# Mutating a helical minibinder against SixA

The target was SixA, a bacterial phosphohistidine phosphatase. Its binding site combined a partly hydrophobic helix face with neighbouring loops and several charged side chains.

Target sequence: MQLIIMRHGEAGRHSLDHERELTEVGRKQAANVAEKIAQSDSKPSVIWCSPYIRARQTAAIVGDILGVPVKEKSFITPDDDPGRCLDALLENKESPLMLVSHMPLVGSLTTLLSDGHRNGMPFMTAQAVVLDMPVVGPDCATLKTQFLP

Starting binder, 87 residues: MSEKERIAVDNFAAYLDLVAEKRKVLVAEALEFLEKIQDYLEKLLNSGKYSKDDPDYKRLKAIKKNAKKLYKEMKKLQKEEKKKKSQ

Computed backbone of the complex, before any changes:
């Protein structure tokens, strides 16, 4: 399968972390990355997003631009174990799939799938990484390309 | 098998083939995933859905046996890697 892993756009401050919303810059970042994806061979058929507002807002912008549905998933929040996401991918038939999530999870999931460890890698806000993933498992994916905001 | 179960089982078989071909695999994550494969297949084998003569039962059992064999081989490699690091 092809998997696109995207960090949410830039978000503002809030007393409750899960209620932080995208800034205008964050909205532009998400739209710019979505346009780059639309012009590529990496367009997803479905988006999974974290329930956090900033991820939902990012996914809504991307989904509207790409014309694809968004599904909310509880196991891709910032501090979730990337192994839980891997478990969900084992039975997944939807491809290409996009995840809209957060640091540190997007970084640790990417290294788990492409390098076989949870050490993580940096993501800019709204950055999307495309993995070619013929097999779901540790160290079974290849980084194909990326899209910067 | 359900469609979701068939997708997972086909993926496990492909993963085991990849692991068997690779010589340099990060052992800790591979060991954890091989345990997940065994647990998943054990649940299916114990579900009561399949007779022992069912081709699906035989396939699931063969894949689980292969996962267990690879797990033991990777445990040996983990011990050998620890010895090299202590030198």
């Amino acid at each position: 399968m092809q998997l696109i892993i995207m960090r949410h756009g830039e978000a503002g401050r809030h007393s409750l972390d899960h209620e932080r919303e995208l800034t205008e810059v964050g909205r532009k970042q998400a739209a710019n990355v979505a346009e780059k994806i639309a012009q590529s061979d990496s367009k997803p058929s479905v988006i999974w997003c974290s329930p956090y507002i900033r991820a939902r807002q990012t996914a809504a912008i991307v989904g509207d631009i790409l014309g694809v549905p968004v599904k909310e998933k509880s196991f891709i929040t910032p501090d979730d174990d990337p192994g839980r996401c891997l478990d969900a991918l084992l039975e997944n038939k939807e491809s290409p799939l996009m995840l809209v999530s957060h640091m540190p999870l997007v970084g640790s999931l990417t290294t788990l799938l492409s390098d076989g460890h949870r050490n993580g890698m940096p993501f800019m806000t709204a950055q999307a990484v495309v993995l070619d993933m013929p097999v779901v498992g540790p160290d079974c994916a290849t980084l194909k390309t990326q899209f910067l905001p | 098998m359900s469609e979701k179960e068939r997708i997972a089982v086909d993926n496990f078989a492909a993963y085991l083939d990849l692991v068997a071909e690779k010589r340099k695999v990060l052992v800790a994550e591979a060991l954890e995933f091989l345990e997940k494969i065994q647990d998943y297949l054990e649940k299916l084998l114990n579900s009561g859905k399949y007779s022992k003569d069912d081709p699906d039962y035989k396939r699931l059992k063969a894949i689980k046996k292969n996962a267990k064999k690879l797990y033991k081989e990777m445990k040996k490699l983990q011990k050998e890697e620890k010895k090299k690091k202590s030198q």

Binder helices 1 and 2 lay against target residues L86 to K93, L112 to R118, and the V135 to C140 loop. Mutations always refer to the binder. All structures and effects on binding were computed, not measured.

## Round 1: N11L+F12Y

On helix 1, N11 hydrogen-bonded to the backbone of target V136, and F12 rested on target L90. In the N11L+F12Y variant, the predicted interaction with the target was greatly weakened. No reliable pose emerged. Leucine cannot make that side-chain hydrogen bond, and tyrosine brings a hydroxyl to a hydrophobic contact, so either could have been responsible. The starting design remained the current lead.

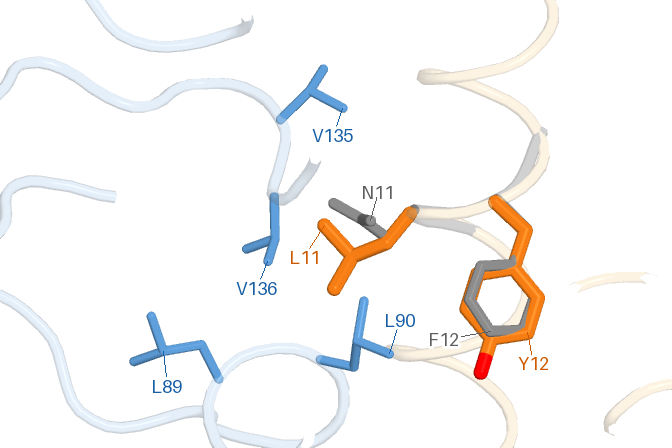
N11L+F12Y laid onto the earlier pose, with old side chains gray, new ones orange, and target L89, L90, V135 and V136 blue. Throughout, dashed lines are the polar contacts of just the one model drawn; some don't hold up in repeat predictions, and the text doesn't count them.

## Round 2: F33V

F33, on helix 2, spanned target L86, L90, G137 and P138. As modelled, F33V was a loss for binding. Valine reached only P138, and binder K22 lost its bonds to target D139. The smaller side chain was probably too short to bridge the target's helix and loop.

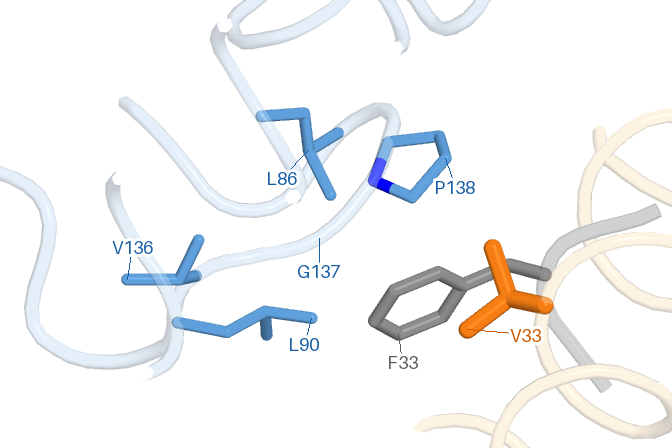
F33V with target L86, L90, G137 and P138.

## Round 3: A8I

A8, on helix 1, only grazed target L90 and E91. The prediction for A8I was an improvement. Isoleucine packed against both residues, probably filling space that alanine left empty. Binder K4 also gained a salt bridge to target E91, although binder Y40 lost its hydrogen bond there. This variant became the current lead.

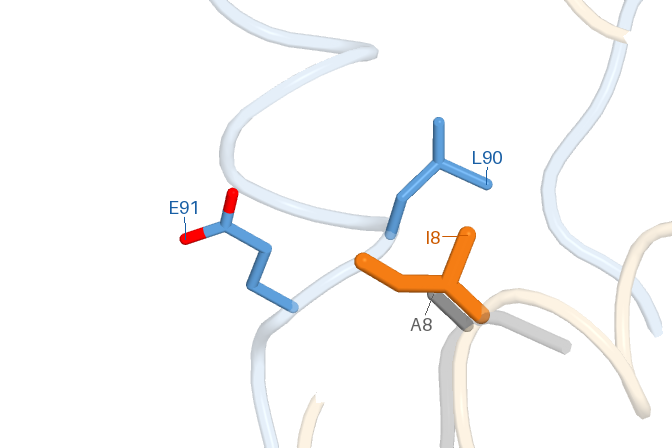
A8I with target L90 and E91.

## Round 4: Y15Q

Y15, on helix 1, lay across target V135, G137, P138 and C140. In the Y15Q variant, the computed interaction was much weaker. The binder could not be placed with confidence. A flexible amide was presumably a poor substitute for a broad ring against this largely nonpolar loop.

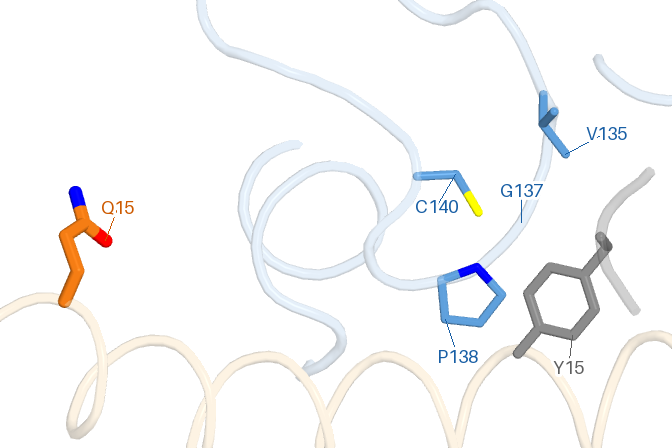
Y15Q laid onto the earlier pose, with target V135, G137, P138 and C140.

## Round 5: F12R

F12 made a hydrophobic contact from helix 1 to target L90. By prediction, F12R was a large loss for binding. There was no dependable pose to inspect, but burying a charge against leucine would likely be costly.

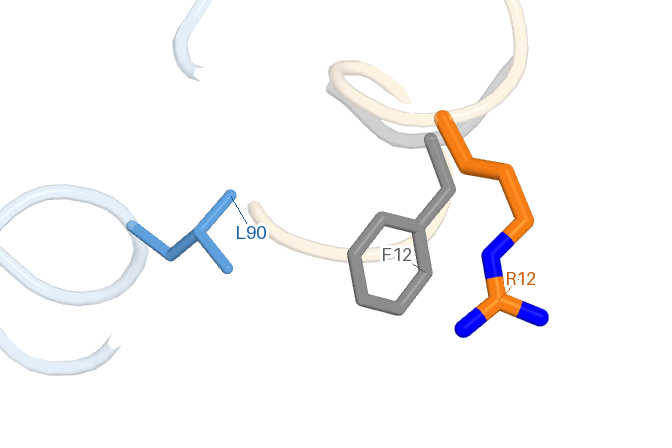
F12R with target L90.

## Round 6: E3D+E29K

E3, on helix 1, formed a salt bridge with target K93. E29, on helix 2, formed one with target R118 and also touched L112, G116 and P138. The modelled result for E3D+E29K was a setback. D3 hardly reached K93, while K29 left R118 to pair with target D139 and hydrogen-bond to the D115 backbone. The new bonds apparently did not repay the lost ones.

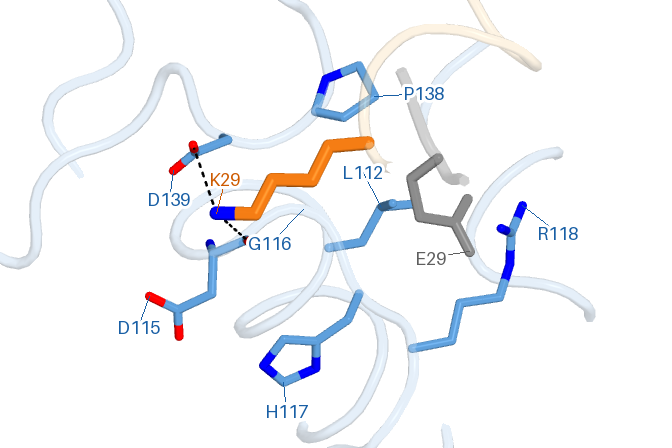
E29K with target L112, D115, R118 and D139.

## Round 7: A14N+E29L

A14, on helix 1, touched target V135, while E29 paired with target R118 and lay against L112, G116 and P138. In the A14N+E29L variant, the predicted interaction was sharply weakened. The pose was uncertain. A polar amide beside valine, the removal of the acid near R118, or both could have contributed.

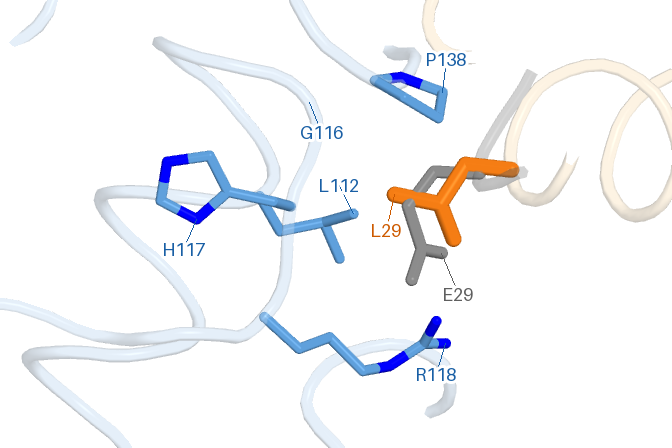
E29L with target L112, G116, R118 and P138.

## Round 8: L18M

L18, on helix 1, packed against target V135 and C140. As computed, L18M was a loss for binding. Methionine kept the same partners, so the contacts did not explain the result.

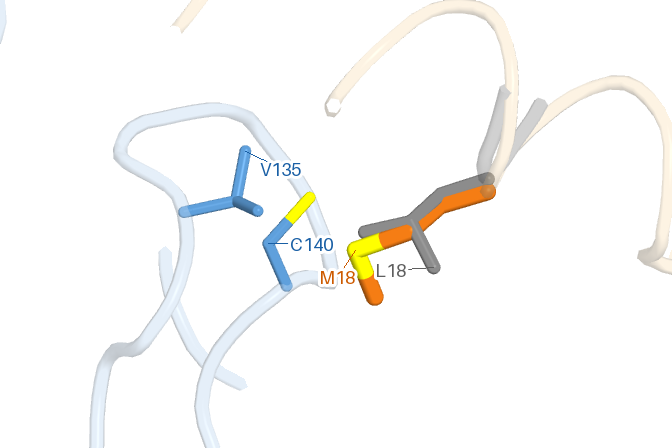
L18M with target V135 and C140.

## Round 9: E32F

E32, on helix 2, formed a salt bridge with target R118. The prediction for E32F was a roughly neutral change. Phenylalanine only brushed R118, which suggested that this salt bridge contributed little. The mutation was not kept.

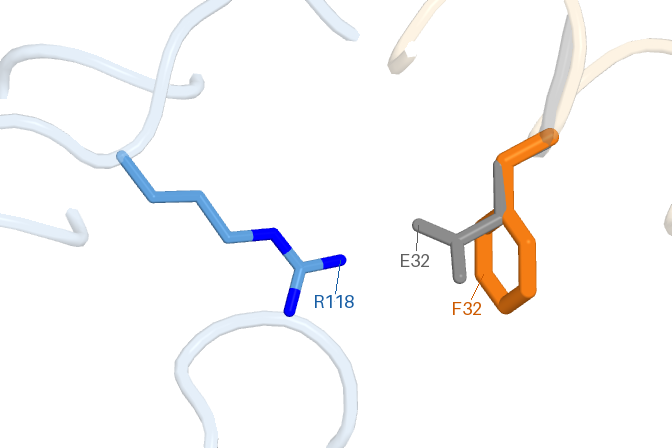
E32F with target R118.

## Round 10: Y15F+L18W

Y15 and L18 both touched target V135 and C140, and Y15 also covered G137 and P138. In the Y15F+L18W variant, the modelled interaction was weakened. Both new side chains lost V135 while keeping their other partners. The missing hydroxyl or the bulky indole may have disturbed the fit along the loop.

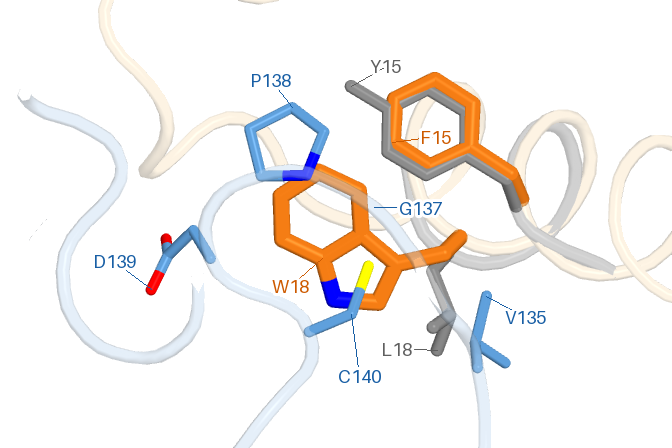
Y15F+L18W with target V135, G137, P138 and C140.

## Round 11: L18F+F33M

L18 sat against target V135 and C140, and F33 against target L86, L90, G137 and P138. By prediction, L18F+F33M was a loss for binding. F18 retained both partners, but M33 held only P138. The resemblance to F33V pointed to the missing ring at position 33, although L18F could also have contributed.

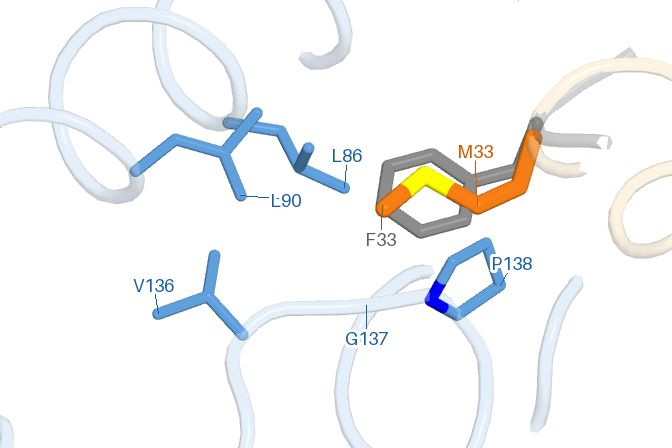
F33M with target L86, L90, G137 and P138.

## Round 12: A30Q

A30, on helix 2, had no consistent contact with the target. The computed result for A30Q was an improvement. Glutamine lightly touched target P138 and D139, while binder A14 and L18 lost contact with target V135. A longer polar side chain may have suited the loop's edge, but such faint contacts explained little. The current lead now carried A8I+A30Q.

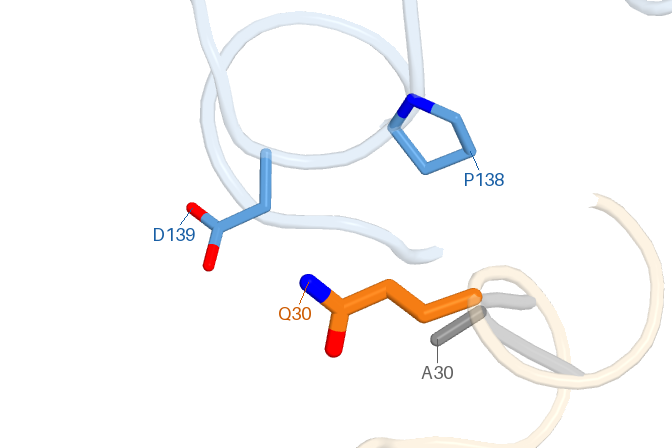
A30Q with target P138 and D139.

## Round 13: E29L

In the current lead, E29 lay against target L112 and G116 and formed a salt bridge with R118. In the E29L variant, the predicted interaction was greatly weakened. Leucine kept those neighbours and added target H117 and P138, but could not pair with the arginine. Wider packing apparently did not compensate for putting a nonpolar group in this polar spot. This mutation could also have accounted for the round 7 result.

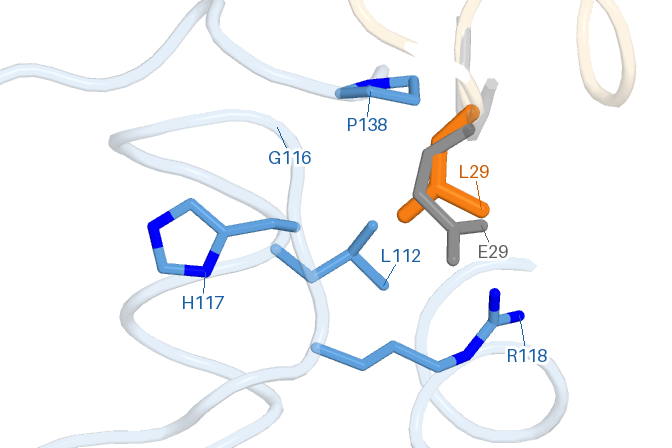
E29L with target L112, G116, H117, R118 and P138.

## Round 14: E3Q+Q30K

E3 paired with target K93, and Q30 skimmed target P138 and D139. As modelled, E3Q+Q30K was a large loss for binding. Q3 scarcely met K93, whereas K30 gained a salt bridge to D139. The contacts did not explain so large a drop, and neither mutation was tested alone.

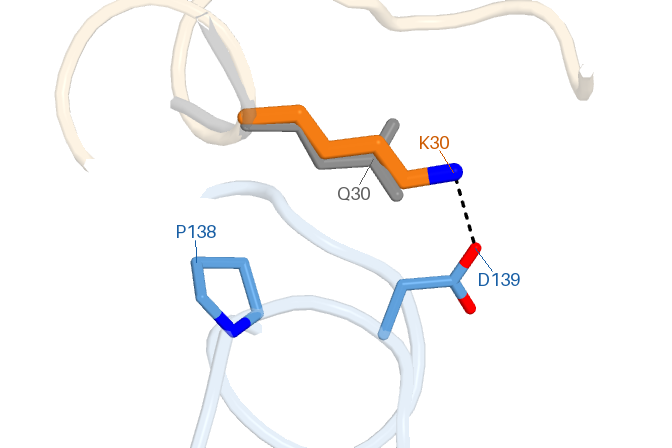
Q30K with target P138 and D139.

## Round 15: Y15N

Y15 covered target V135, G137, P138 and C140, and now also hydrogen-bonded to the P138 backbone. The prediction for Y15N was a setback. Asparagine made only glancing contact with the loop. As with glutamine, an amide seemed unable to replace the ring's packing surface.

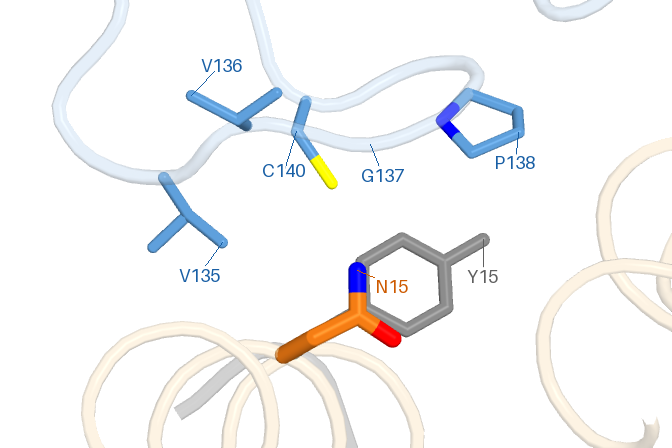
Y15N with target V135, V136, G137, P138 and C140.

## Round 16: E3H+K4L

Near the start of helix 1, E3 and K4 formed salt bridges with target K93 and E91, respectively. In the E3H+K4L variant, the computed interaction was largely preserved. H3 only grazed K93, and L4 packed against E91 without a charge pair. These peripheral salt bridges were probably dispensable, as is common where water competes for the charges. The current lead was unchanged.

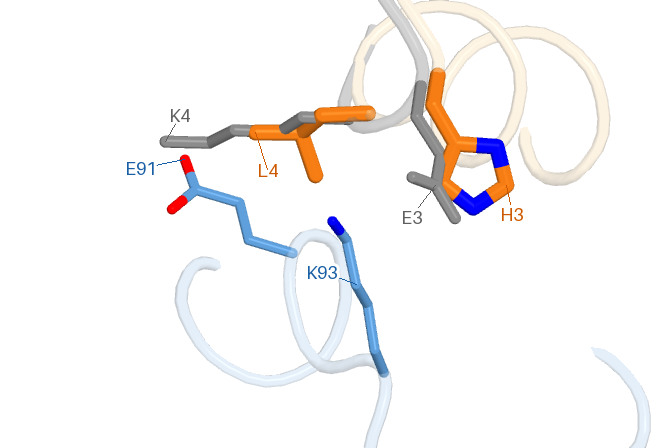
E3H+K4L with target E91 and K93.

## Round 17: N11D+E32H

N11 touched target L90 and V136 and hydrogen-bonded to the V136 backbone, while E32 paired with target R118. By prediction, N11D+E32H was a loss for binding. D11 lost the hydrogen bond and most of its packing, and H32 made no lasting contact. Since E32F had been tolerated, N11D was the likelier cause: unlike asparagine, aspartate cannot donate a hydrogen bond to a backbone carbonyl.

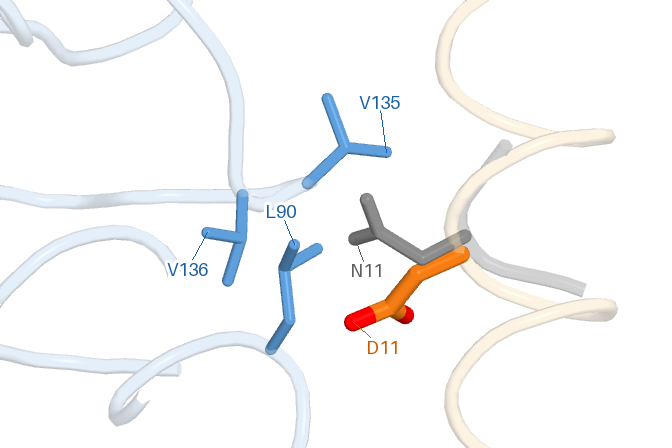
N11D with target L90, V135 and V136.

## Round 18: I7M+L70V

I7, on helix 1, rested on target K93, whereas L70, on helix 3, had no persistent target contact. The modelled result for I7M+L70V was an improvement. M7 reached target E91 as well as K93, and V70 stayed off the interface. The longer methionine plausibly fitted along the carbon stems of those charged residues, although an indirect effect of L70V could not be excluded. Both mutations were kept.

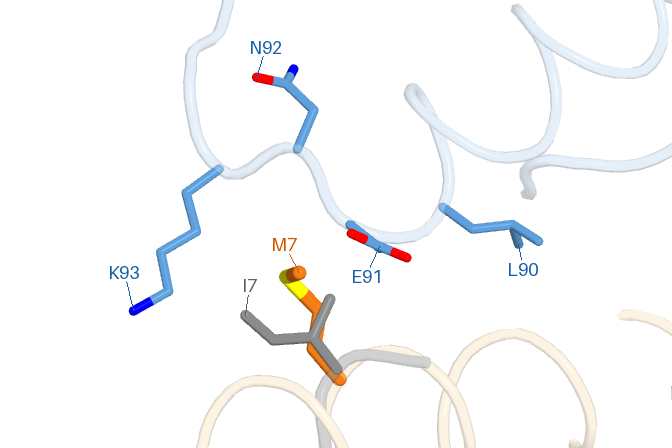
I7M with target L90, E91, N92 and K93.

## I7M+A8I+A30Q+L70V

The best design combined these mutations. It had a confidently modelled interface and was predicted to bind far better than the starting binder.

Final sequence: MSEKERMIVDNFAAYLDLVAEKRKVLVAEQLEFLEKIQDYLEKLLNSGKYSKDDPDYKRLKAIKKNAKKVYKEMKKLQKEEKKKKSQ

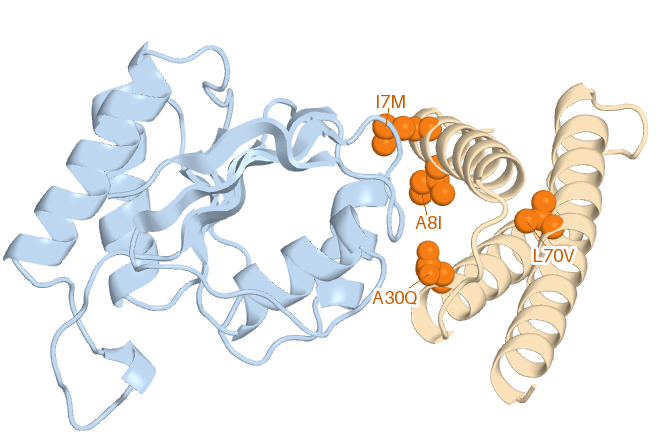
The final complex, with the target pale blue, the binder pale orange, and the I7M+A8I+A30Q+L70V side chains as orange spheres.

## What SixA wanted from a binder

The predictions favored an aromatic core, with binder F12 on target L90, F33 bridging target L86 and L90 to G137 and P138, and Y15 along the target's V135 to C140 loop. Beside this core, they favored asparagine at binder position 11 for its hydrogen bond to the target V136 backbone, and leucine at 18. Glutamate was preferred at 29, next to target R118, although the final model showed packing there without the salt bridge.

The predicted gains came around the edges: isoleucine at binder position 8 against target L90, neutral glutamine at 30, which ended up against target G116 and P138, and methionine at 7, tested only together with L70V. Salt bridges from binder positions 3, 4 and 32 appeared replaceable in at least some variants.

The predictions disfavored removing the ring at binder position 15 or 33, placing arginine at 12, or placing leucine at 29. Every variant that replaced N11 or L18 also fared worse, though most carried a second mutation. Neither a new salt bridge nor wider packing was enough by itself to signal stronger predicted binding.